# Side-chain changes in a minibinder against dephospho-CoA kinase

The target was bacterial dephospho-CoA kinase.

Target sequence: MNFKRITIEELAAIISEKLNEHGIDSTLVGGGCVSIYSQNRYQSYDLDYVTYEDMKKVARALEELGFRKKGGQFEHKDCPYFIEFVSPPIAIGDEPIHHFEYHKTKHGTIKMLTPTDSVKDRLASYYHWDDEQGLDQAIDICQTIPEKVNLKDIKKWSAKEGYQEKFQTFQRRLEQ

Starting binder sequence: MFDREESIRRLRRLREEDPDEHARYLAEVLLESEDPDLVVRVYREFFALPEAEVAFYRKFGFGLLQLVRRRFRRALRQR

Computed backbone of the complex, before any changes:
Amino acid sequence: MNFKRITIEELAAIISEKLNEHGIDSTLVGGGCVSIYSQNRYQSYDLDYVTYEDMKKVARALEELGFRKKGGQFEHKDCPYFIEFVSPPIAIGDEPIHHFEYHKTKHGTIKMLTPTDSVKDRLASYYHWDDEQGLDQAIDICQTIPEKVNLKDIKKWSAKEGYQEKFQTFQRRLEQ
Amino acid sequence: MFDREESIRRLRRLREEDPDEHARYLAEVLLESEDPDLVVRVYREFFALPEAEVAFYRKFGFGLLQLVRRRFRRALRQR
């Protein structure tokens, strides 16, 4: 496998399939989802997965691909991307996430956040911290695949979280 | 694209405004300390239990968790 020229989507699929071969259920979250859904308008160099599985079992699986654990992450000398694991369960706001996207590629299937939940993830940082980069990334997803993002759901969630005003800013930016 | 100045602004806001004193202290250490052993210790203390990590990303999203982890990883490499 040539990791020097691999895309983040290709790598995410290869990792997901390797983990699955070892009986490890995993879900891609974070910036990797943004990169995939924005077709690299935003480019993450981290792949974040969530799993309930033992990190020793994960390490064995990833070592078959040449990834080694170093400083809290998995690295490969010929790969520009880092692989990290985040504690379960998967939640944004008050409720756990139970519905996921199964993104099919020629290298395998990636279980990942839905486009709607990826937008919520980026907006959470904007809402709580005025993270303009998070806002830009949320907009990138919505402009790339508008038909796959449920803006009505995001509006309801934003109001429930107390961020109606910041949602209006996001909506105005999106409509421009 | 990673924006270091934006990452610093986010940590400053966490330090100044988060209601959780432990989160404020974590941000202060990540921003101000030149001692990588202190950064590593404070990070590990803050995220010692899995529920602390879960509570963090539920509130702030995976993006801010990713940023905090990046600063922690830098400290590990400096040791």

All structures and binding effects described here were computed, and none was measured.

## 1. His22 to Phe

Changing binder His22 to Phe, in helix 2, was predicted to strengthen binding greatly. Neither side chain made a lasting contact with the target. However, binder Ala27 and Leu31 now lay against target Trp129, while binder Glu6 no longer sat near the like-charged target Asp131 and binder Arg10 lost its salt bridge to it. The phenyl ring may have acted indirectly, by adjusting how the helices packed. This design became the template, the best so far and the basis for further changes.

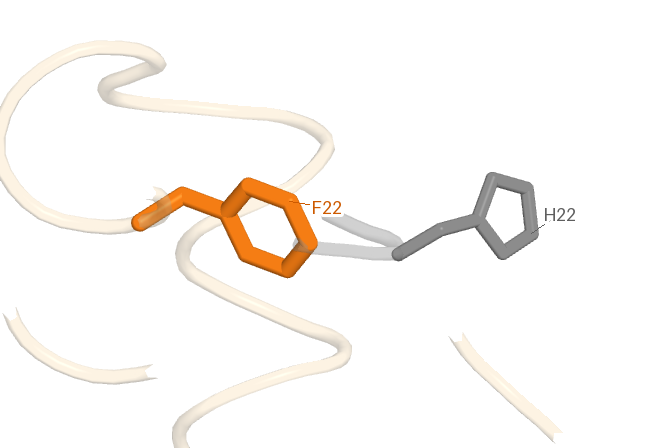
His22 to Phe, with the old binder overlaid on the new pose, the old side chain gray and the new one orange; target residues, blue elsewhere, are too distant to appear. Here and below, any dashes link polar atoms that lie close in one sampled model; a bond that most other predictions lack is treated as absent in the text.

## 2. Glu32 to Gln, Glu53 to Val and Arg58 to Val

With binder Glu32 changed to Gln, Glu53 to Val and Arg58 to Val, predicted affinity fell sharply. In the template, Glu32 of helix 2 only grazed target Trp129. On helix 4, Glu53 hydrogen-bonded to target Ser87, and Arg58 rested against target Ala91 and bonded to the backbone of target Gly93 and Asp94. The new design could not be placed reliably on the target. Lost hydrogen bonds and valine's poor fit in helices were plausible causes, but no single change could be blamed.

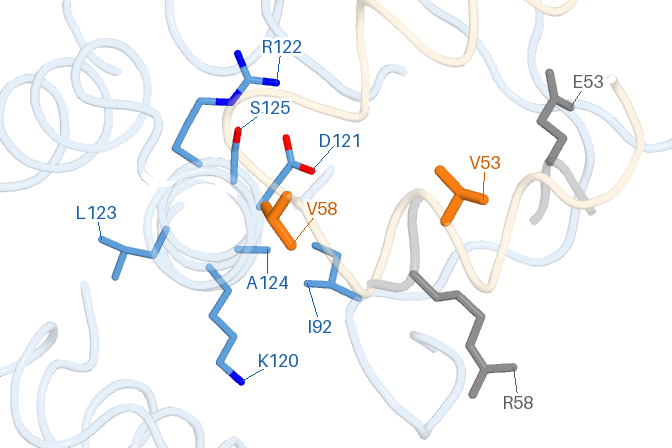
Arg58 to Val and Glu53 to Val, overlaid on the template's pose, with target Ile92 and Lys120 through Ser125.

## 3. Leu64 to Met

Predicted affinity rose when binder Leu64, in helix 5, was changed to Met. Leucine had contacted only target Trp129, whereas methionine also reached target Ser125. Its longer, more flexible side chain probably fitted the space beside the indole ring better. The change was carried into the template.

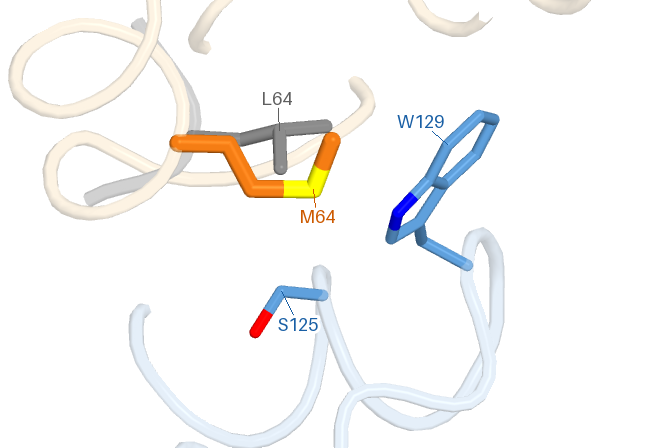
Leu64 to Met, with target Ser125 and Trp129.

## 4. Leu65 to Lys

The change of binder Leu65 to Lys, in helix 5, was predicted to weaken binding severely. Lysine kept leucine's contact with target Val86 and added salt bridges to target Asp48 and Glu84. Meanwhile, binder Arg69 lost its hydrogen bond to the backbone of target Phe85, binder Arg70 its salt bridge to target Asp46, and binder Arg73 its contact with target Gln73. The new ion pairs apparently did not repay these losses and the likely cost of partly burying a charge.

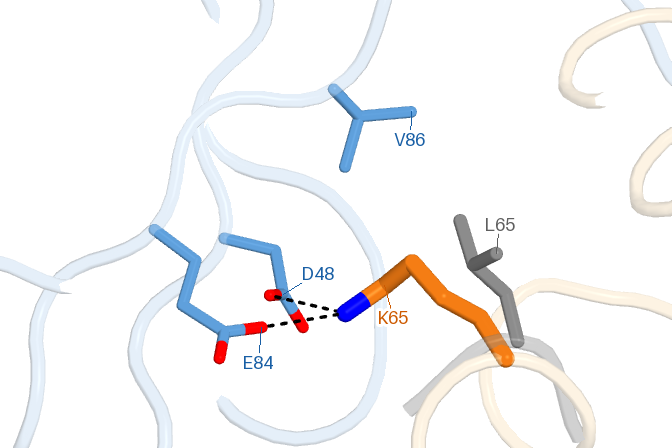
Leu65 to Lys, with target Asp48, Glu84 and Val86.

## 5. Gly63 to Glu

Changing binder Gly63 to Glu, in helix 5, caused a large fall in predicted affinity. Glycine had hardly touched target Arg122. Glutamate formed a salt bridge with it, but neighboring binder Met64 lost contact with target Ser125. The site may have had too little room for a side chain, even one of complementary charge.

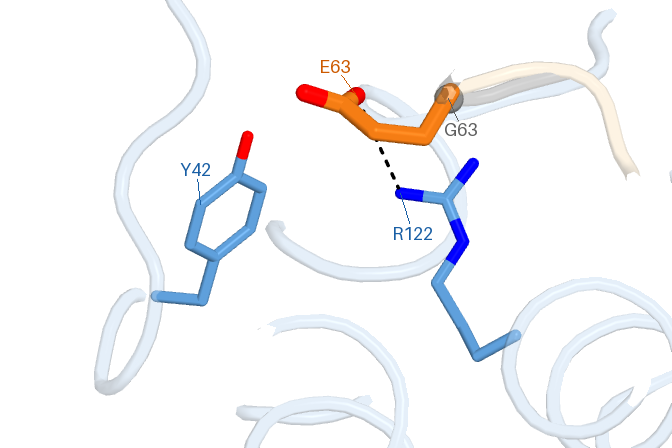
Gly63 to Glu, with target Tyr42 and Arg122.

## 6. Glu53 to Ser

Binder Glu53 to Ser, in helix 4, was predicted to diminish binding greatly. Glutamate had hydrogen-bonded to both the backbone and the side chain of target Ser87, which the new residue merely brushed. Serine, though polar, was presumably too short to make those bonds. Their loss may also have contributed to the outcome of design 2.

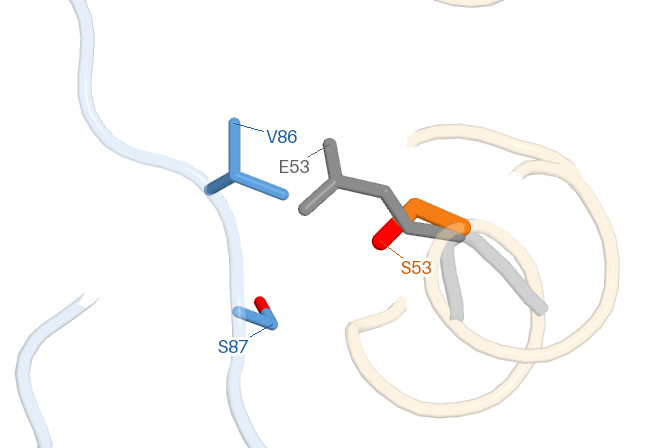
Glu53 to Ser, with target Val86 and Ser87.

## 7. Lys59 to Met

When binder Lys59, in helix 4, was changed to Met, predicted affinity stayed about level. Both side chains lay against target His128, suggesting that this contact relied on a long carbon chain more than on positive charge. The template kept Lys59.

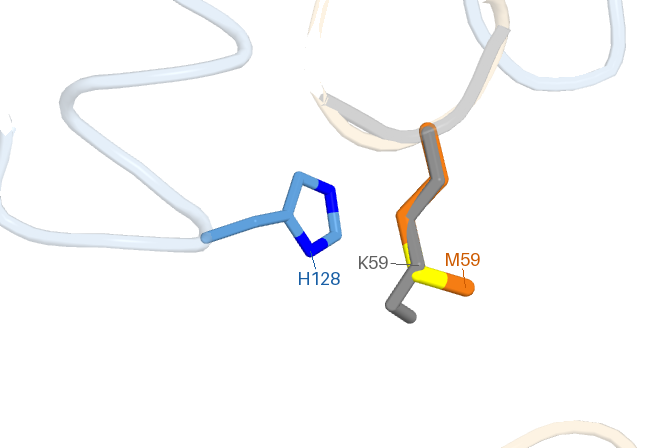
Lys59 to Met, with target His128.

## 8. Met64 to Arg

Changing binder Met64 to Arg left predicted affinity essentially unchanged. Arginine stayed against target Trp129, hydrogen-bonded to target Ser125 and formed a salt bridge with target Asp131. Among other shifts, binder Phe60 lost its backbone hydrogen bond to target Ser125, so gains and losses may have canceled. Met64 was retained.

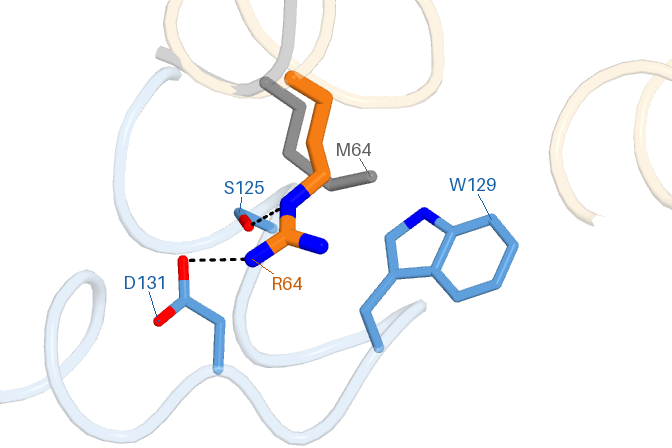
Met64 to Arg, with target Ser125, Trp129 and Asp131.

## 9. Arg44 to Glu, Phe47 to Leu and Leu49 to Asp

Together, binder Arg44 to Glu, Phe47 to Leu and Leu49 to Asp were predicted to boost binding. These positions, in helix 3 and the following loop, had no persistent target contact before or after. Binder Gln66 moved its hydrogen bond from target Asp46 to Asp48, but it had also done so in design 7 without benefit. The contacts therefore did not explain the gain, and no one change could be credited. All three entered the template.

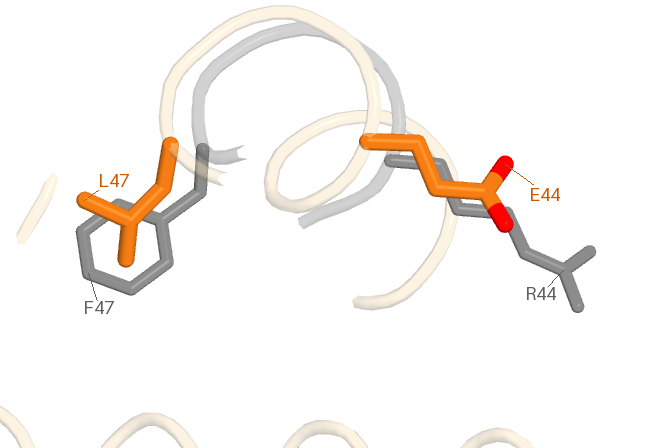
Arg44 to Glu and Phe47 to Leu, with no target residue near enough to be drawn.

## 10. Gly63 to Pro

Predicted affinity fell steeply when binder Gly63 was changed to Pro. Proline pressed against target Arg122 and Ser125, while binder Leu31 lost contact with target Trp129. As with glutamate, added contact at this position came with a loss elsewhere. The shared outcome of two such different residues suggested that glycine's small size or backbone freedom helped seat the binder.

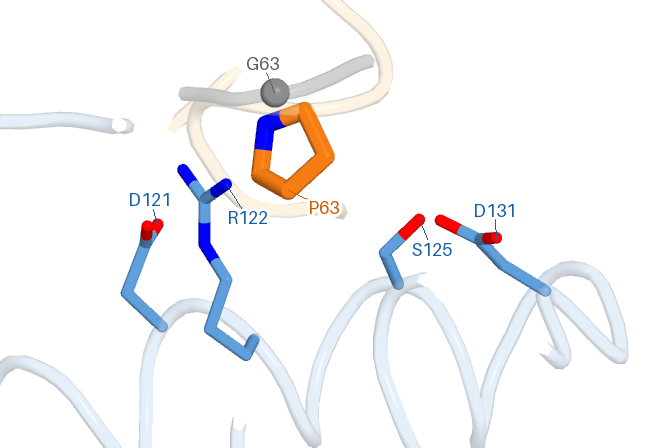
Gly63 to Pro, with target Asp121, Arg122, Ser125 and Asp131.

## 11. Leu31 to Ile

Binder Leu31 to Ile, in helix 2, had little effect on predicted affinity. Both isomers contacted target Trp129, and the other contacts held, so the site appeared to accept either branching pattern. Leu31 stayed in the template.

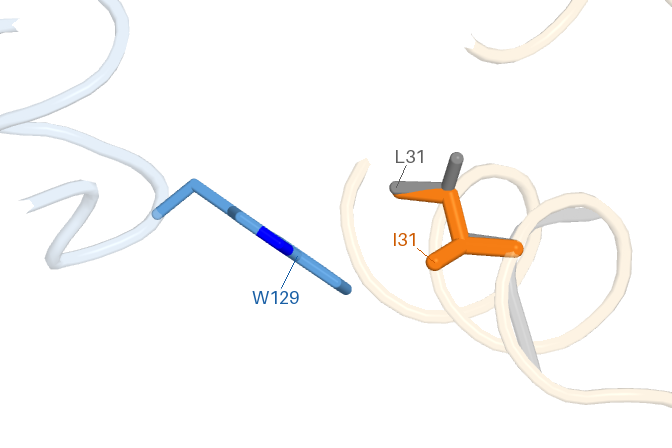
Leu31 to Ile, with target Trp129.

## 12. Met64 to Arg on the updated template

Binder Met64 to Arg, now combined with the changes from design 9, was predicted to weaken binding greatly. Where methionine had simply rested against target Ser125 and Trp129, arginine again added a hydrogen bond to Ser125 and a salt bridge to target Asp131. Its contacts matched those in design 8 and did not explain the different outcome. Tolerance of a change in one template thus did not guarantee tolerance in another.

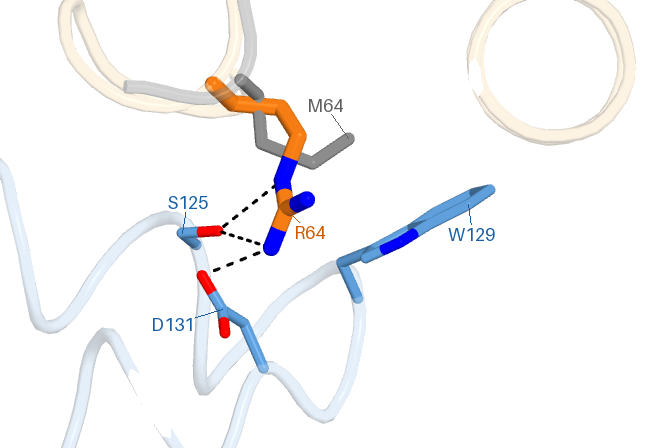
Met64 to Arg, beside target Ser125, Trp129 and Asp131.

## 13. Arg70 to Ile

Changing binder Arg70 to Ile, in helix 5, was predicted to diminish binding. The salt bridge to target Asp46 disappeared, and isoleucine found no stable partner. Binder Gln66 shifted its hydrogen bond from target Asp48 back to Asp46. This design alone could not separate the cost of removing arginine from that of introducing a hydrophobic group near an acidic surface.

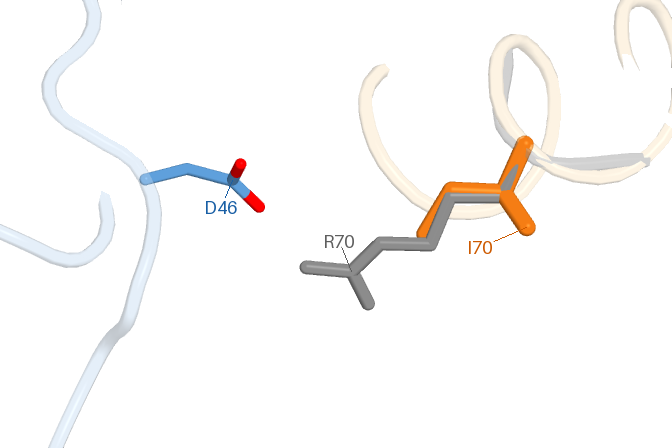
Arg70 to Ile, with target Asp46.

## 14. Arg70 to Thr

Predicted affinity held roughly steady when binder Arg70 was changed to Thr. The salt bridge to target Asp46 was again lost, and binder Gln66 shifted in the same way. The bridge therefore seemed dispensable, and a small polar residue may have suited these surroundings better than isoleucine. The template kept Arg70.

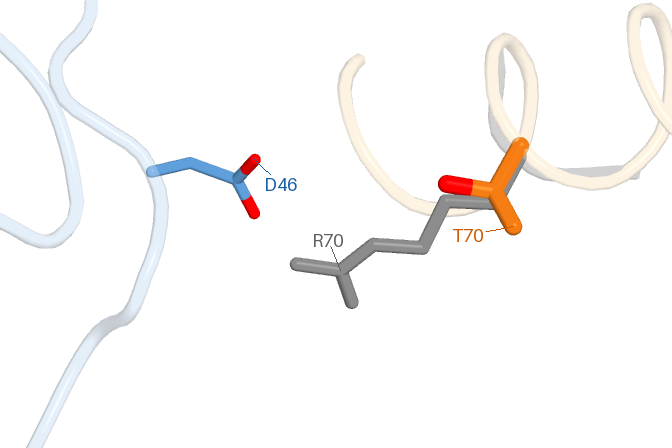
Arg70 to Thr, with target Asp46.

## 15. Phe60 to Ser

With binder Phe60 changed to Ser, in helix 4, predicted affinity fell. Phenylalanine had packed against target His128 and Trp129 and shared a backbone hydrogen bond with target Ser125. Serine only skimmed target Ala124, Ser125 and His128. A new contact between binder Arg24 and target His128 apparently could not replace the aromatic packing and hydrogen bond.

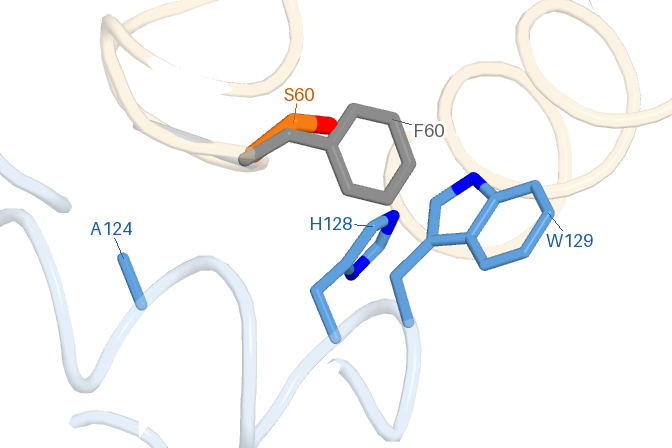
Phe60 to Ser, with target Ala124, His128 and Trp129.

## 16. Phe2 to Leu

Changing binder Phe2 to Leu made no appreciable difference to predicted affinity. This was consistent with its place in the N-terminal loop, where neither residue engaged the target steadily. The change was not kept.

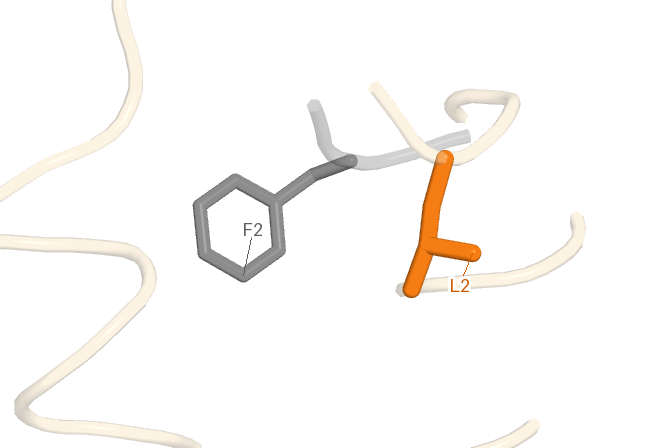
Phe2 to Leu, with no target residue near enough to be drawn.

## The best design and what the predictions favored

Design 9 was the best overall, with predicted affinity far above that of the starting binder. It carried His22 to Phe, Arg44 to Glu, Phe47 to Leu, Leu49 to Asp and Leu64 to Met, and its interface was modelled with confidence.

Final binder sequence: MFDREESIRRLRRLREEDPDEFARYLAEVLLESEDPDLVVRVYEEFLADPEAEVAFYRKFGFGMLQLVRRRFRRALRQR

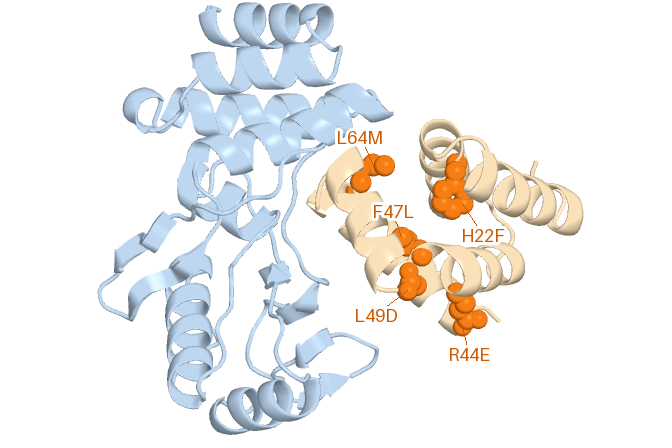
The final complex, with the target pale blue, the binder pale orange and side chains that differ from the start as orange spheres.

The predictions favored nonpolar cover for the target helix bearing Ser125, His128 and Trp129: an aromatic ring at binder position 60, methionine at 64, leucine or isoleucine at 31, and a long side chain, charged or not, at 59. They also favored binder Gly63 beside target Arg122, binder Leu65 against target Val86, and binder Glu53, long enough to hydrogen-bond with target Ser87.

Binder Tyr57 and Phe62 also covered target Val86, binder Arg58 bonded to target Gly93, and binder Arg69 and Arg73 paired with target Glu84, although none of these was changed alone. Near target Asp46, binder position 70 accepted arginine or threonine better than isoleucine.

The predictions argued against shortening binder residues 53 or 60, replacing Gly63, or placing charge at 63, 64 or 65, where new salt bridges never raised predicted affinity. Positions away from the interface also mattered, since the largest predicted gain came from binder Phe22, which had no lasting contact with the target.